The surface covered by the binder was a mostly helical patch on a sigma factor from Eubacteriales, where exposed tryptophan, leucine and methionine side chains lay beside several positively charged arginines. The binder was a helical miniprotein of 92 residues.

The target sequence, possibly a single domain of the protein, was: MNREEEIRLVRKAVRGNPDAYGQLIRQYQEYLYRMAFLQMKNEQDALDLVGSVILKGYQNIKDLKNPEWFKTWICLHRRVPDPLCQNRVRRTVLRRVPHRRHRESLS

The starting binder was: MSEELTDQLLDLIEKIRERRKSAEDPENLAAKAFEDVMDLEESTGGRVENRALDDFMRALARIIRSGGRLSKEQKFRIFDDALDALERDVLA

A model of the two together, with the target as the first chain:
Amino acid sequence: MNREEEIRLVRKAVRGNPDAYGQLIRQYQEYLYRMAFLQMKNEQDALDLVGSVILKGYQNIKDLKNPEWFKTWICLHRRVPDPLCQNRVRRTVLRRVPHRRHRESLS
Amino acid sequence: MSEELTDQLLDLIEKIRERRKSAEDPENLAAKAFEDVMDLEESTGGRVENRALDDFMRALARIIRSGGRLSKEQKFRIFDDALDALERDVLA
Repeated sequence: MNREEEIRLVRKAVRGNPDAYGQLIRQYQEYLYRMAFLQMKNEQDALDLVGSVILKGYQNIKDLKNPEWFKTWICLHRRVPDPLCQNRVRRTVLRRVPHRRHRESLS
Repeated sequence: MSEELTDQLLDLIEKIRERRKSAEDPENLAAKAFEDVMDLEESTGGRVENRALDDFMRALARIIRSGGRLSKEQKFRIFDDALDALERDVLA
């Protein structure tokens, strides 16, 4: 994908086009995984981080002011705690401290 | 951190400072610096990571995401303070 084509897709994604966002992610997903793995040093944790980054990117793409920065902008979500990632420990704790009558689902 | 990684970080800091001298847009400056650090992370297999570098990257992200909530002058101040802090840590 050339620079001009990427910028066109970014502008479409900023306007809410989910197919354009999906095309951008397909281009960057291998890079995102590689950088996530350098950070997490664990395959499953890296995959989880990439999913969080993709979701945060989708939720916030309308705030991207300069299409030329898409690569950097999507990657910065690796450095900002995602509520889903921060809540991962909380969700695990909640499932492991259920109402006492339902604990068998966690074993 | 190894002497080689320290030298690579100092070289990166110098590159960023040179770009800062003529920068007119703090968001563009921050985006380019963020990209350069990502390139170093990749080339070193993540070995360059430390708390000061993470703090610097978070400051860059704040500048890029801030939009109109921060003035141009505030963005440059955040950038300059973060870069100075990173350099102090690397030289310590």

All structures and binding effects described here were computed, and none was measured. Each mutant was compared with the template, the best design up to that point, and all mutations were in the binder.

## Met38Asp

Met38, in the binder's second helix, rested against target Cys75. Replacing it with aspartate left predicted binding essentially unchanged, and the template was kept. Asp38 formed a salt bridge to target Arg78, hydrogen-bonded to target Tyr31 and touched target Met35. However, binder Glu41 and Glu49 lost their bridges to target Arg78 and Arg79, respectively, so gains and losses may have cancelled.

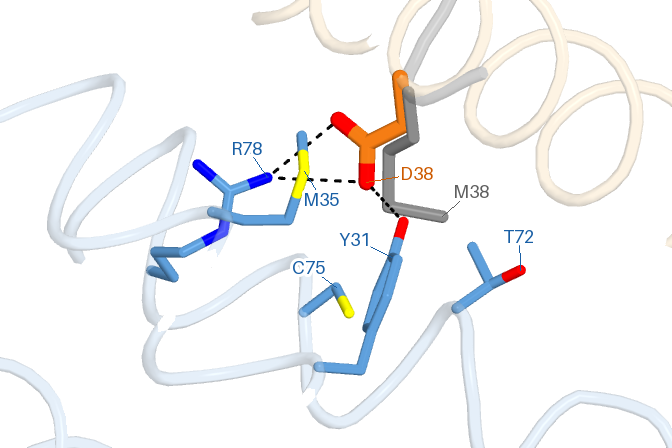
Met38Asp, with the old side chain in gray, the new one in orange, and target residues including Tyr31, Cys75 and Arg78 in blue. Here and below, any dashes link polar atoms that lie close in one sampled model; some don't hold up in repeat predictions, and the text doesn't count them.

## Arg65Ala

In the third helix, binder Arg65 lay across target Leu76 and Val80. Cutting it back to alanine greatly reduced predicted binding, and the binder could no longer be placed reliably. Arginine has a long hydrocarbon stem, which probably covered these nonpolar residues as a methyl group could not.

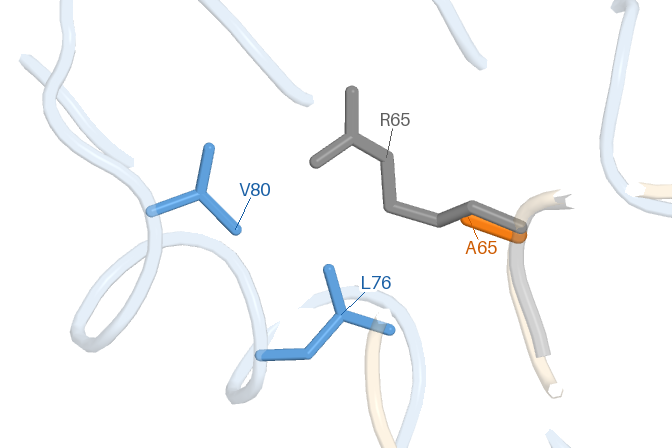
Arg65Ala, laid onto the template's pose beside target Leu76 and Val80.

## Glu42Gln + Ala61Thr

Binder Glu42 paired with target Arg34 and touched target Met35, while binder Ala61 sat against target Leu76. With glutamine and threonine in their places, predicted binding was sharply reduced. No dependable model of the complex emerged. The lost charge, crowding beside the leucine, or both could have been responsible.

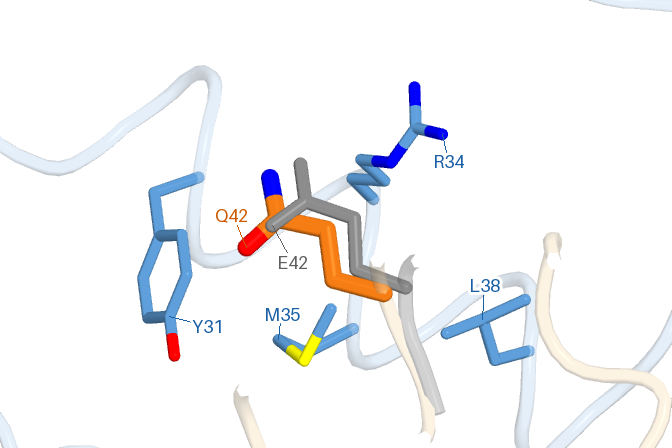
Glu42Gln near target Tyr31, Arg34, Met35 and Leu38.

## Phe34Tyr

This mutation added a hydroxyl to Phe34, a second-helix ring that contacted target Thr72, Leu76 and Arg79. Predicted binding improved, and the mutant became the template. Tyrosine kept the first two contacts but made no new hydrogen bond to the target, so the contacts did not explain the gain. A more polar ring may have suited this border between nonpolar and charged surface.

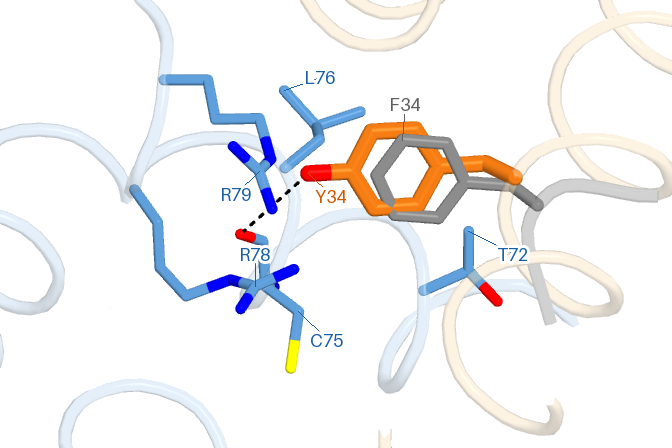
Phe34Tyr among target Thr72, Leu76 and Arg79.

## Ala61Val

Valine was put in place of Ala61, the small side chain facing target Leu76. The result was reduced predicted binding. Val61 still touched the leucine but found no new partner, and binder Glu49 lost its bridge to target Arg79. The branched side chain may have nudged the two surfaces out of register.

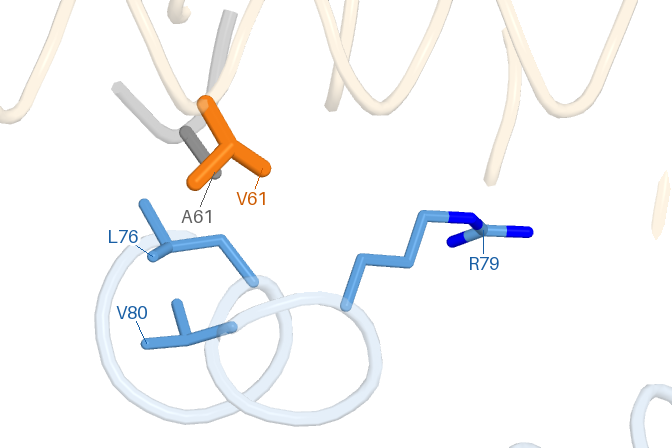
Ala61Val beside target Leu76, Arg79 and Val80.

## Glu27Gln

Glu27, in the binder's second helix, formed a salt bridge with target Lys65 in this template. Its neutral counterpart glutamine left predicted binding about the same and was not retained. Gln27 had no stable partner, while binder Glu41 gained a contact with target Met35. The bridge was apparently worth little, as is common for exposed ion pairs.

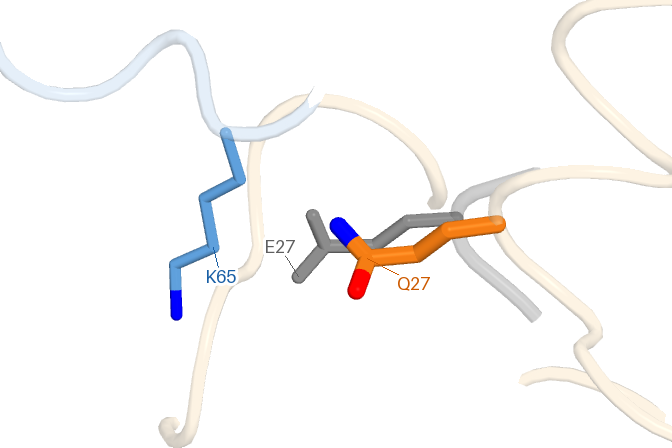
Glu27Gln and target Lys65.

## Arg19Ala + Glu49His

Arg19, in the binder's first helix, had no lasting contact with the target, whereas the loop residue Glu49 paired with target Arg79. Changing them to alanine and histidine improved predicted binding, and both mutations were carried forward. His49 settled against target Leu38, binder Glu41 gained contact with target Met35, and Ala19 stayed out of the interface. The new packing seemed the likelier cause, although neither mutation was tested alone.

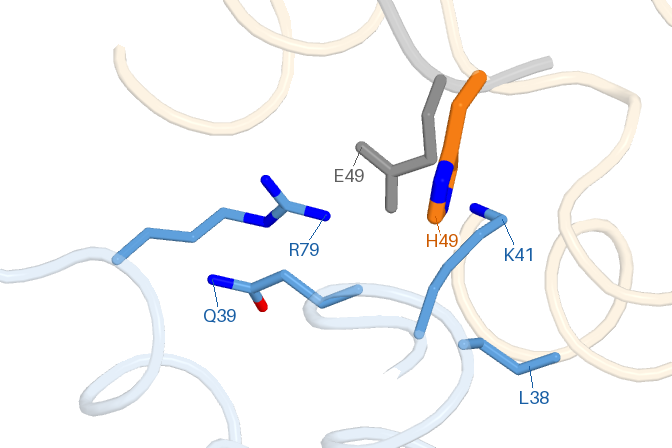
Glu49His with target Leu38, Gln39, Lys41 and Arg79.

## Glu27Thr + Met57Trp

Binder Glu27 now touched target Trp69 as well as Lys65, and Met57 of the third helix lay along target Arg79. Introducing threonine and tryptophan caused a large reduction in predicted binding. Thr27 lost the salt bridge and only grazed Trp69, while Trp57 reached target Arg78 and Arg79. Because the bridge had seemed dispensable earlier, the bulky indole was the stronger suspect.

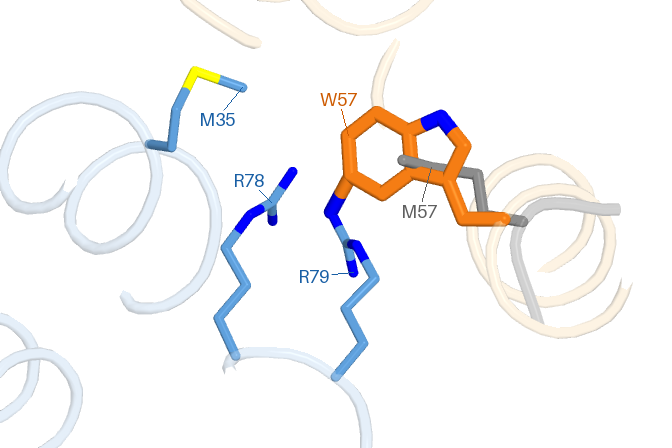
Met57Trp near target Met35, Arg78 and Arg79.

## Ala61Val + Ile64Val

Two third-helix residues became valine: Ala61, which touched target Leu76, and Ile64, which spanned target Trp69 and Leu76. Predicted binding was greatly reduced. Both valines met the leucine, but Val64 fell short of the tryptophan. That gap probably added to the penalty already seen for Ala61Val.

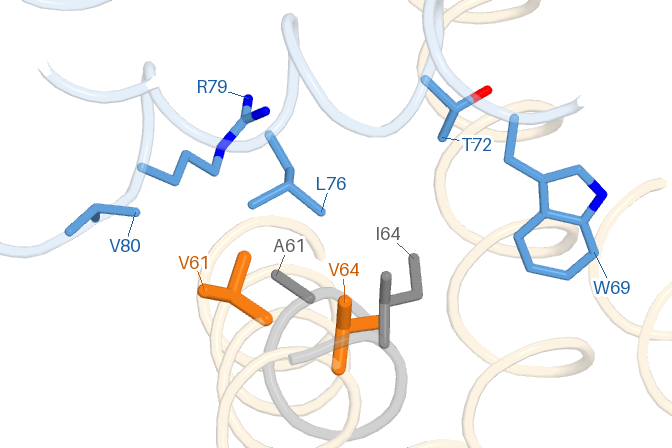
Ala61Val + Ile64Val facing target Trp69, Leu76 and Val80.

## Glu27Lys + Ile64Val

The same shortening of Ile64 was combined with a charge reversal at Glu27, the partner of target Lys65. Both original residues touched target Trp69. This pair strongly reduced predicted binding. Val64 lost the tryptophan, and Lys27 scarcely brushed it and could not pair with another lysine. Uncovering Trp69 was a plausible cause, though the two effects could not be separated.

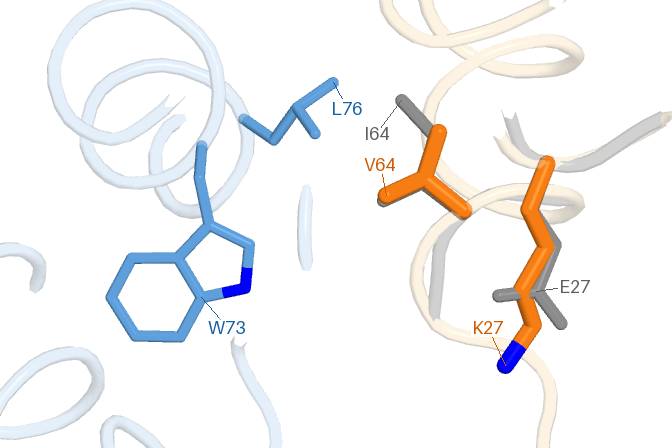
Glu27Lys + Ile64Val with target Trp73 and Leu76, the template laid onto the mutant's pose.

## Asn28Leu + Arg58Asp

Binder Asn28 touched and hydrogen-bonded to target Trp69, and binder Arg58 bonded to the backbone of target Arg79. With leucine and aspartate at these positions, predicted binding fell steeply. Leu28 kept the packing and Asp58 made a salt bridge to Arg79, but both original hydrogen bonds vanished. Binder Glu41 also let go of target Met35 and Arg78. The added charge pair apparently could not repay these losses.

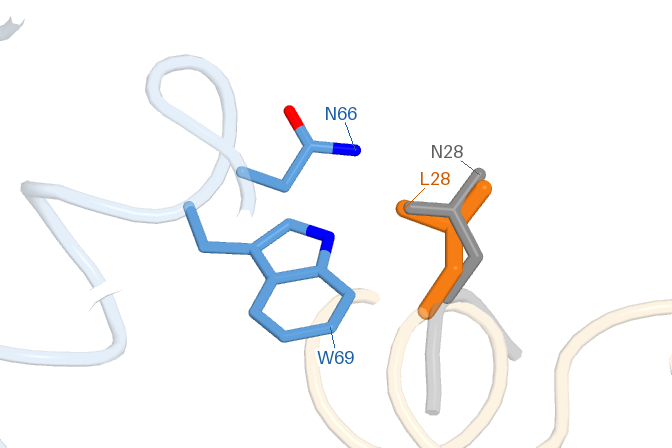
Asn28Leu beside target Asn66 and Trp69.

## Glu35Val + Ile64Gln

Valine replaced binder Glu35, which only skimmed target Thr72, and glutamine replaced Ile64 against target Trp69 and Leu76. Predicted binding was severely reduced, leaving the binder's position uncertain. Burying a polar amide against nonpolar side chains was a likely cost, but Val35 may have contributed.

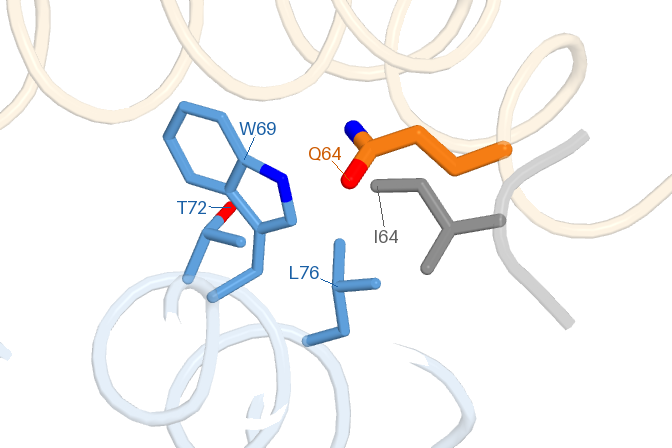
Ile64Gln with target Trp69, Thr72 and Leu76.

## Glu35Asp

Here Glu35, with its marginal contact to target Thr72, was shortened by one carbon. No appreciable change in predicted binding followed, so the template stood. Asp35 paired with target Lys71, and binder His49 gained a hydrogen bond to target Arg79. These polar contacts may have merely replaced equally good ones with water.

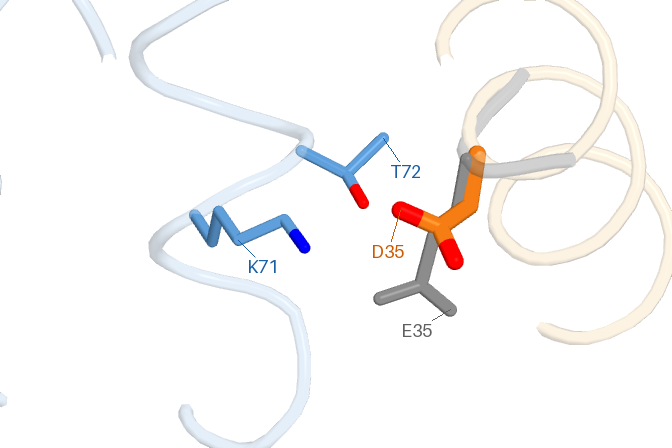
Glu35Asp next to target Lys71 and Thr72.

## Glu41Val

From the second helix, binder Glu41 bridged target Arg78 and Arg79 and leaned on target Met35. Valine here greatly reduced predicted binding. It kept only the methionine contact, and binder Asp54 and Met57 also lost hold of Arg79. The carboxylate therefore appeared to organize a wider network around the arginines.

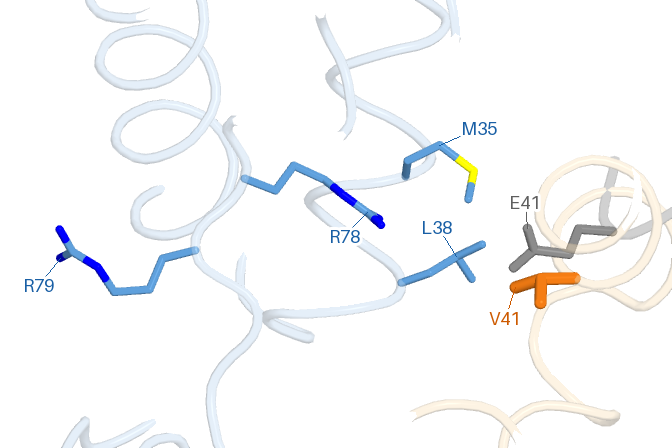
Glu41Val among target Met35, Leu38, Arg78 and Arg79.

## Gly45Thr

The binder's loop residue Gly45 lay just within reach of target Leu38. Predicted binding was effectively unchanged by threonine, which was not adopted. Thr45 made only glancing contact with target Leu38 and Lys41, suggesting a rim position with room to spare.

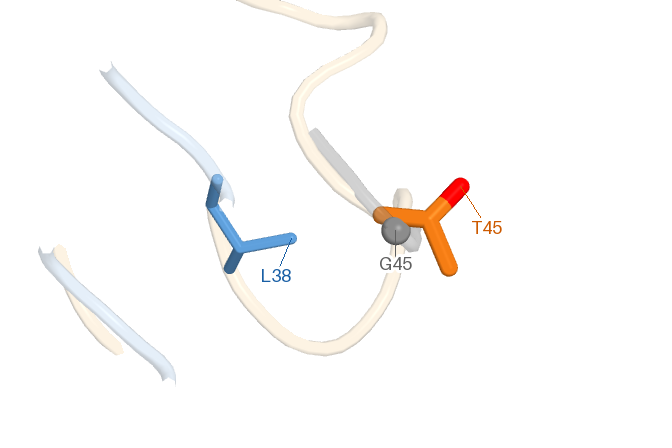
Gly45Thr near target Leu38.

## Met38Ile + Ile64Asp

Binder Met38, now nestled against target Met35, Thr72 and Cys75, became isoleucine, while Ile64, over target Trp69 and Leu76, became aspartate. A large reduction in predicted binding resulted, with no trustworthy arrangement of the two chains. A charge on the nonpolar patch was probably costly, and branching at position 38 may also have fitted poorly.

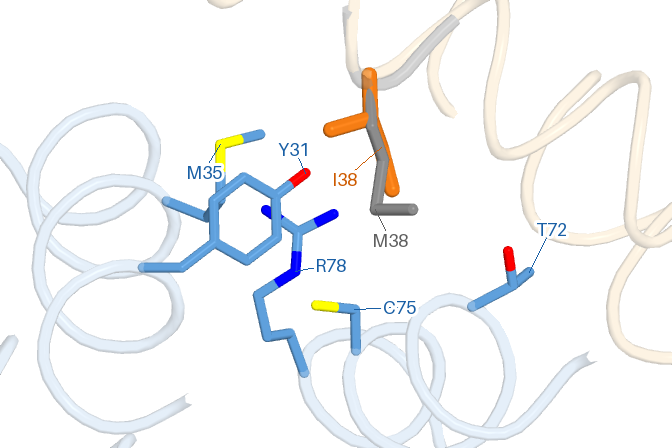
Met38Ile, laid onto the template's pose near target Met35, Thr72 and Cys75.

## Tyr34Phe

This mutation removed the hydroxyl from binder Tyr34, which rested on target Thr72 and Leu76. Predicted binding was reduced, so tyrosine stayed. Phenylalanine kept both partners and even added target Cys75 and Arg79. The preference for tyrosine thus held in both directions, although the contacts again failed to account for it.

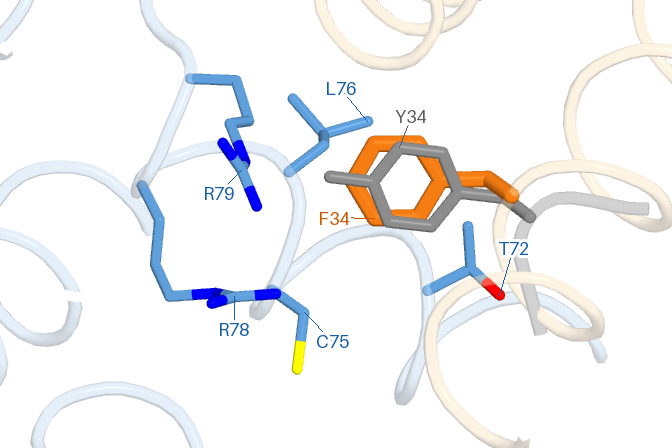
Tyr34Phe with target Thr72, Cys75, Leu76 and Arg79.

## Ala31Val

Ala31, in the binder's second helix, presented a methyl group to target Trp69. Enlarging it to valine improved predicted binding and gave a new template. Val31 reached both Trp69 and target Thr72. Nearby, binder Glu35 packed against and hydrogen-bonded to that threonine, and binder Glu27 packed against target Lys65. Valine probably filled spare room here, which position 61 seemed to lack.

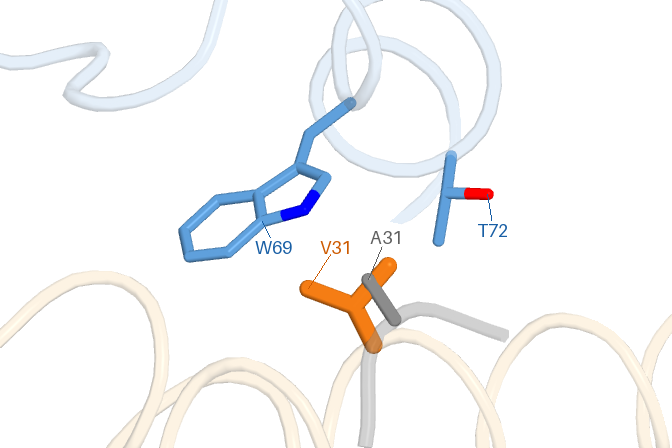
Ala31Val beside target Trp69 and Thr72.

## His49Tyr

In this template, binder His49 touched target Leu38 and Gln39 and hydrogen-bonded to the Leu38 backbone and to target Arg79. Exchanging it for tyrosine reduced predicted binding. Tyr49 lay against Gln39 and Arg79 but made neither bond. Binder Arg65 also lost target His77 and Val80, and binder Glu42 lost target Met35. The compact imidazole, with its two nitrogens, probably matched this site more closely.

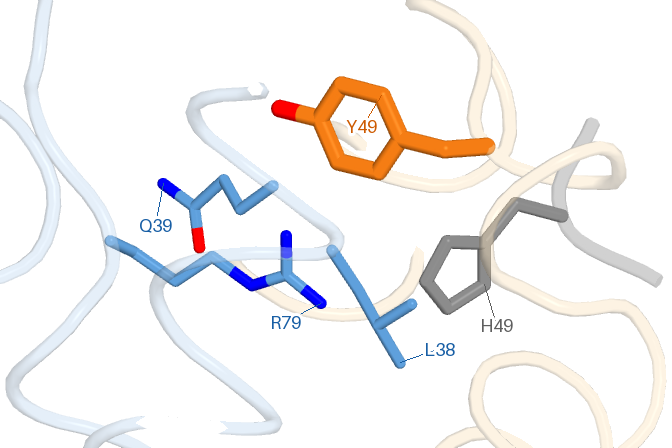
His49Tyr with target Leu38, Gln39 and Arg79.

## The resulting design

The best design was Arg19Ala + Ala31Val + Phe34Tyr + Glu49His. Its predicted binding was greatly improved over the start, and its interface was modelled with confidence.

Its sequence was: MSEELTDQLLDLIEKIREARKSAEDPENLAVKAYEDVMDLEESTGGRVHNRALDDFMRALARIIRSGGRLSKEQKFRIFDDALDALERDVLA

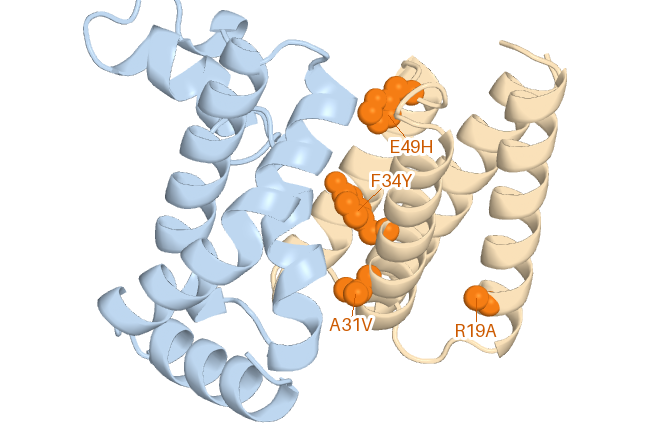
The final complex, with the target in pale blue, the binder in pale orange, and the side chains that differ from the start as orange spheres.

The predictions favored a binder that closely covered target Trp69, Thr72, Leu76 and Val80. On the binder, this meant valine at 31, tyrosine at 34, a small alanine at 61, a full-length isoleucine at 64 and the long arginine at 65. Target Arg78 and Arg79 were best met by an acidic side chain at binder position 41, with binder His49, Asp54, Met57 and Arg58 gathered around Arg79.

Binder positions 27, 35, 38 and 45 each tolerated a polar substitution, and new salt bridges did not by themselves improve predicted binding. The changes to avoid were removing the charge at 41, truncating 65, and enlarging 61 or the ring at 49. Shorter or polar residues at 64, tryptophan at 57 and loss of the hydrogen bonds at 28 and 58 were also disfavored, though only on the evidence of double mutants.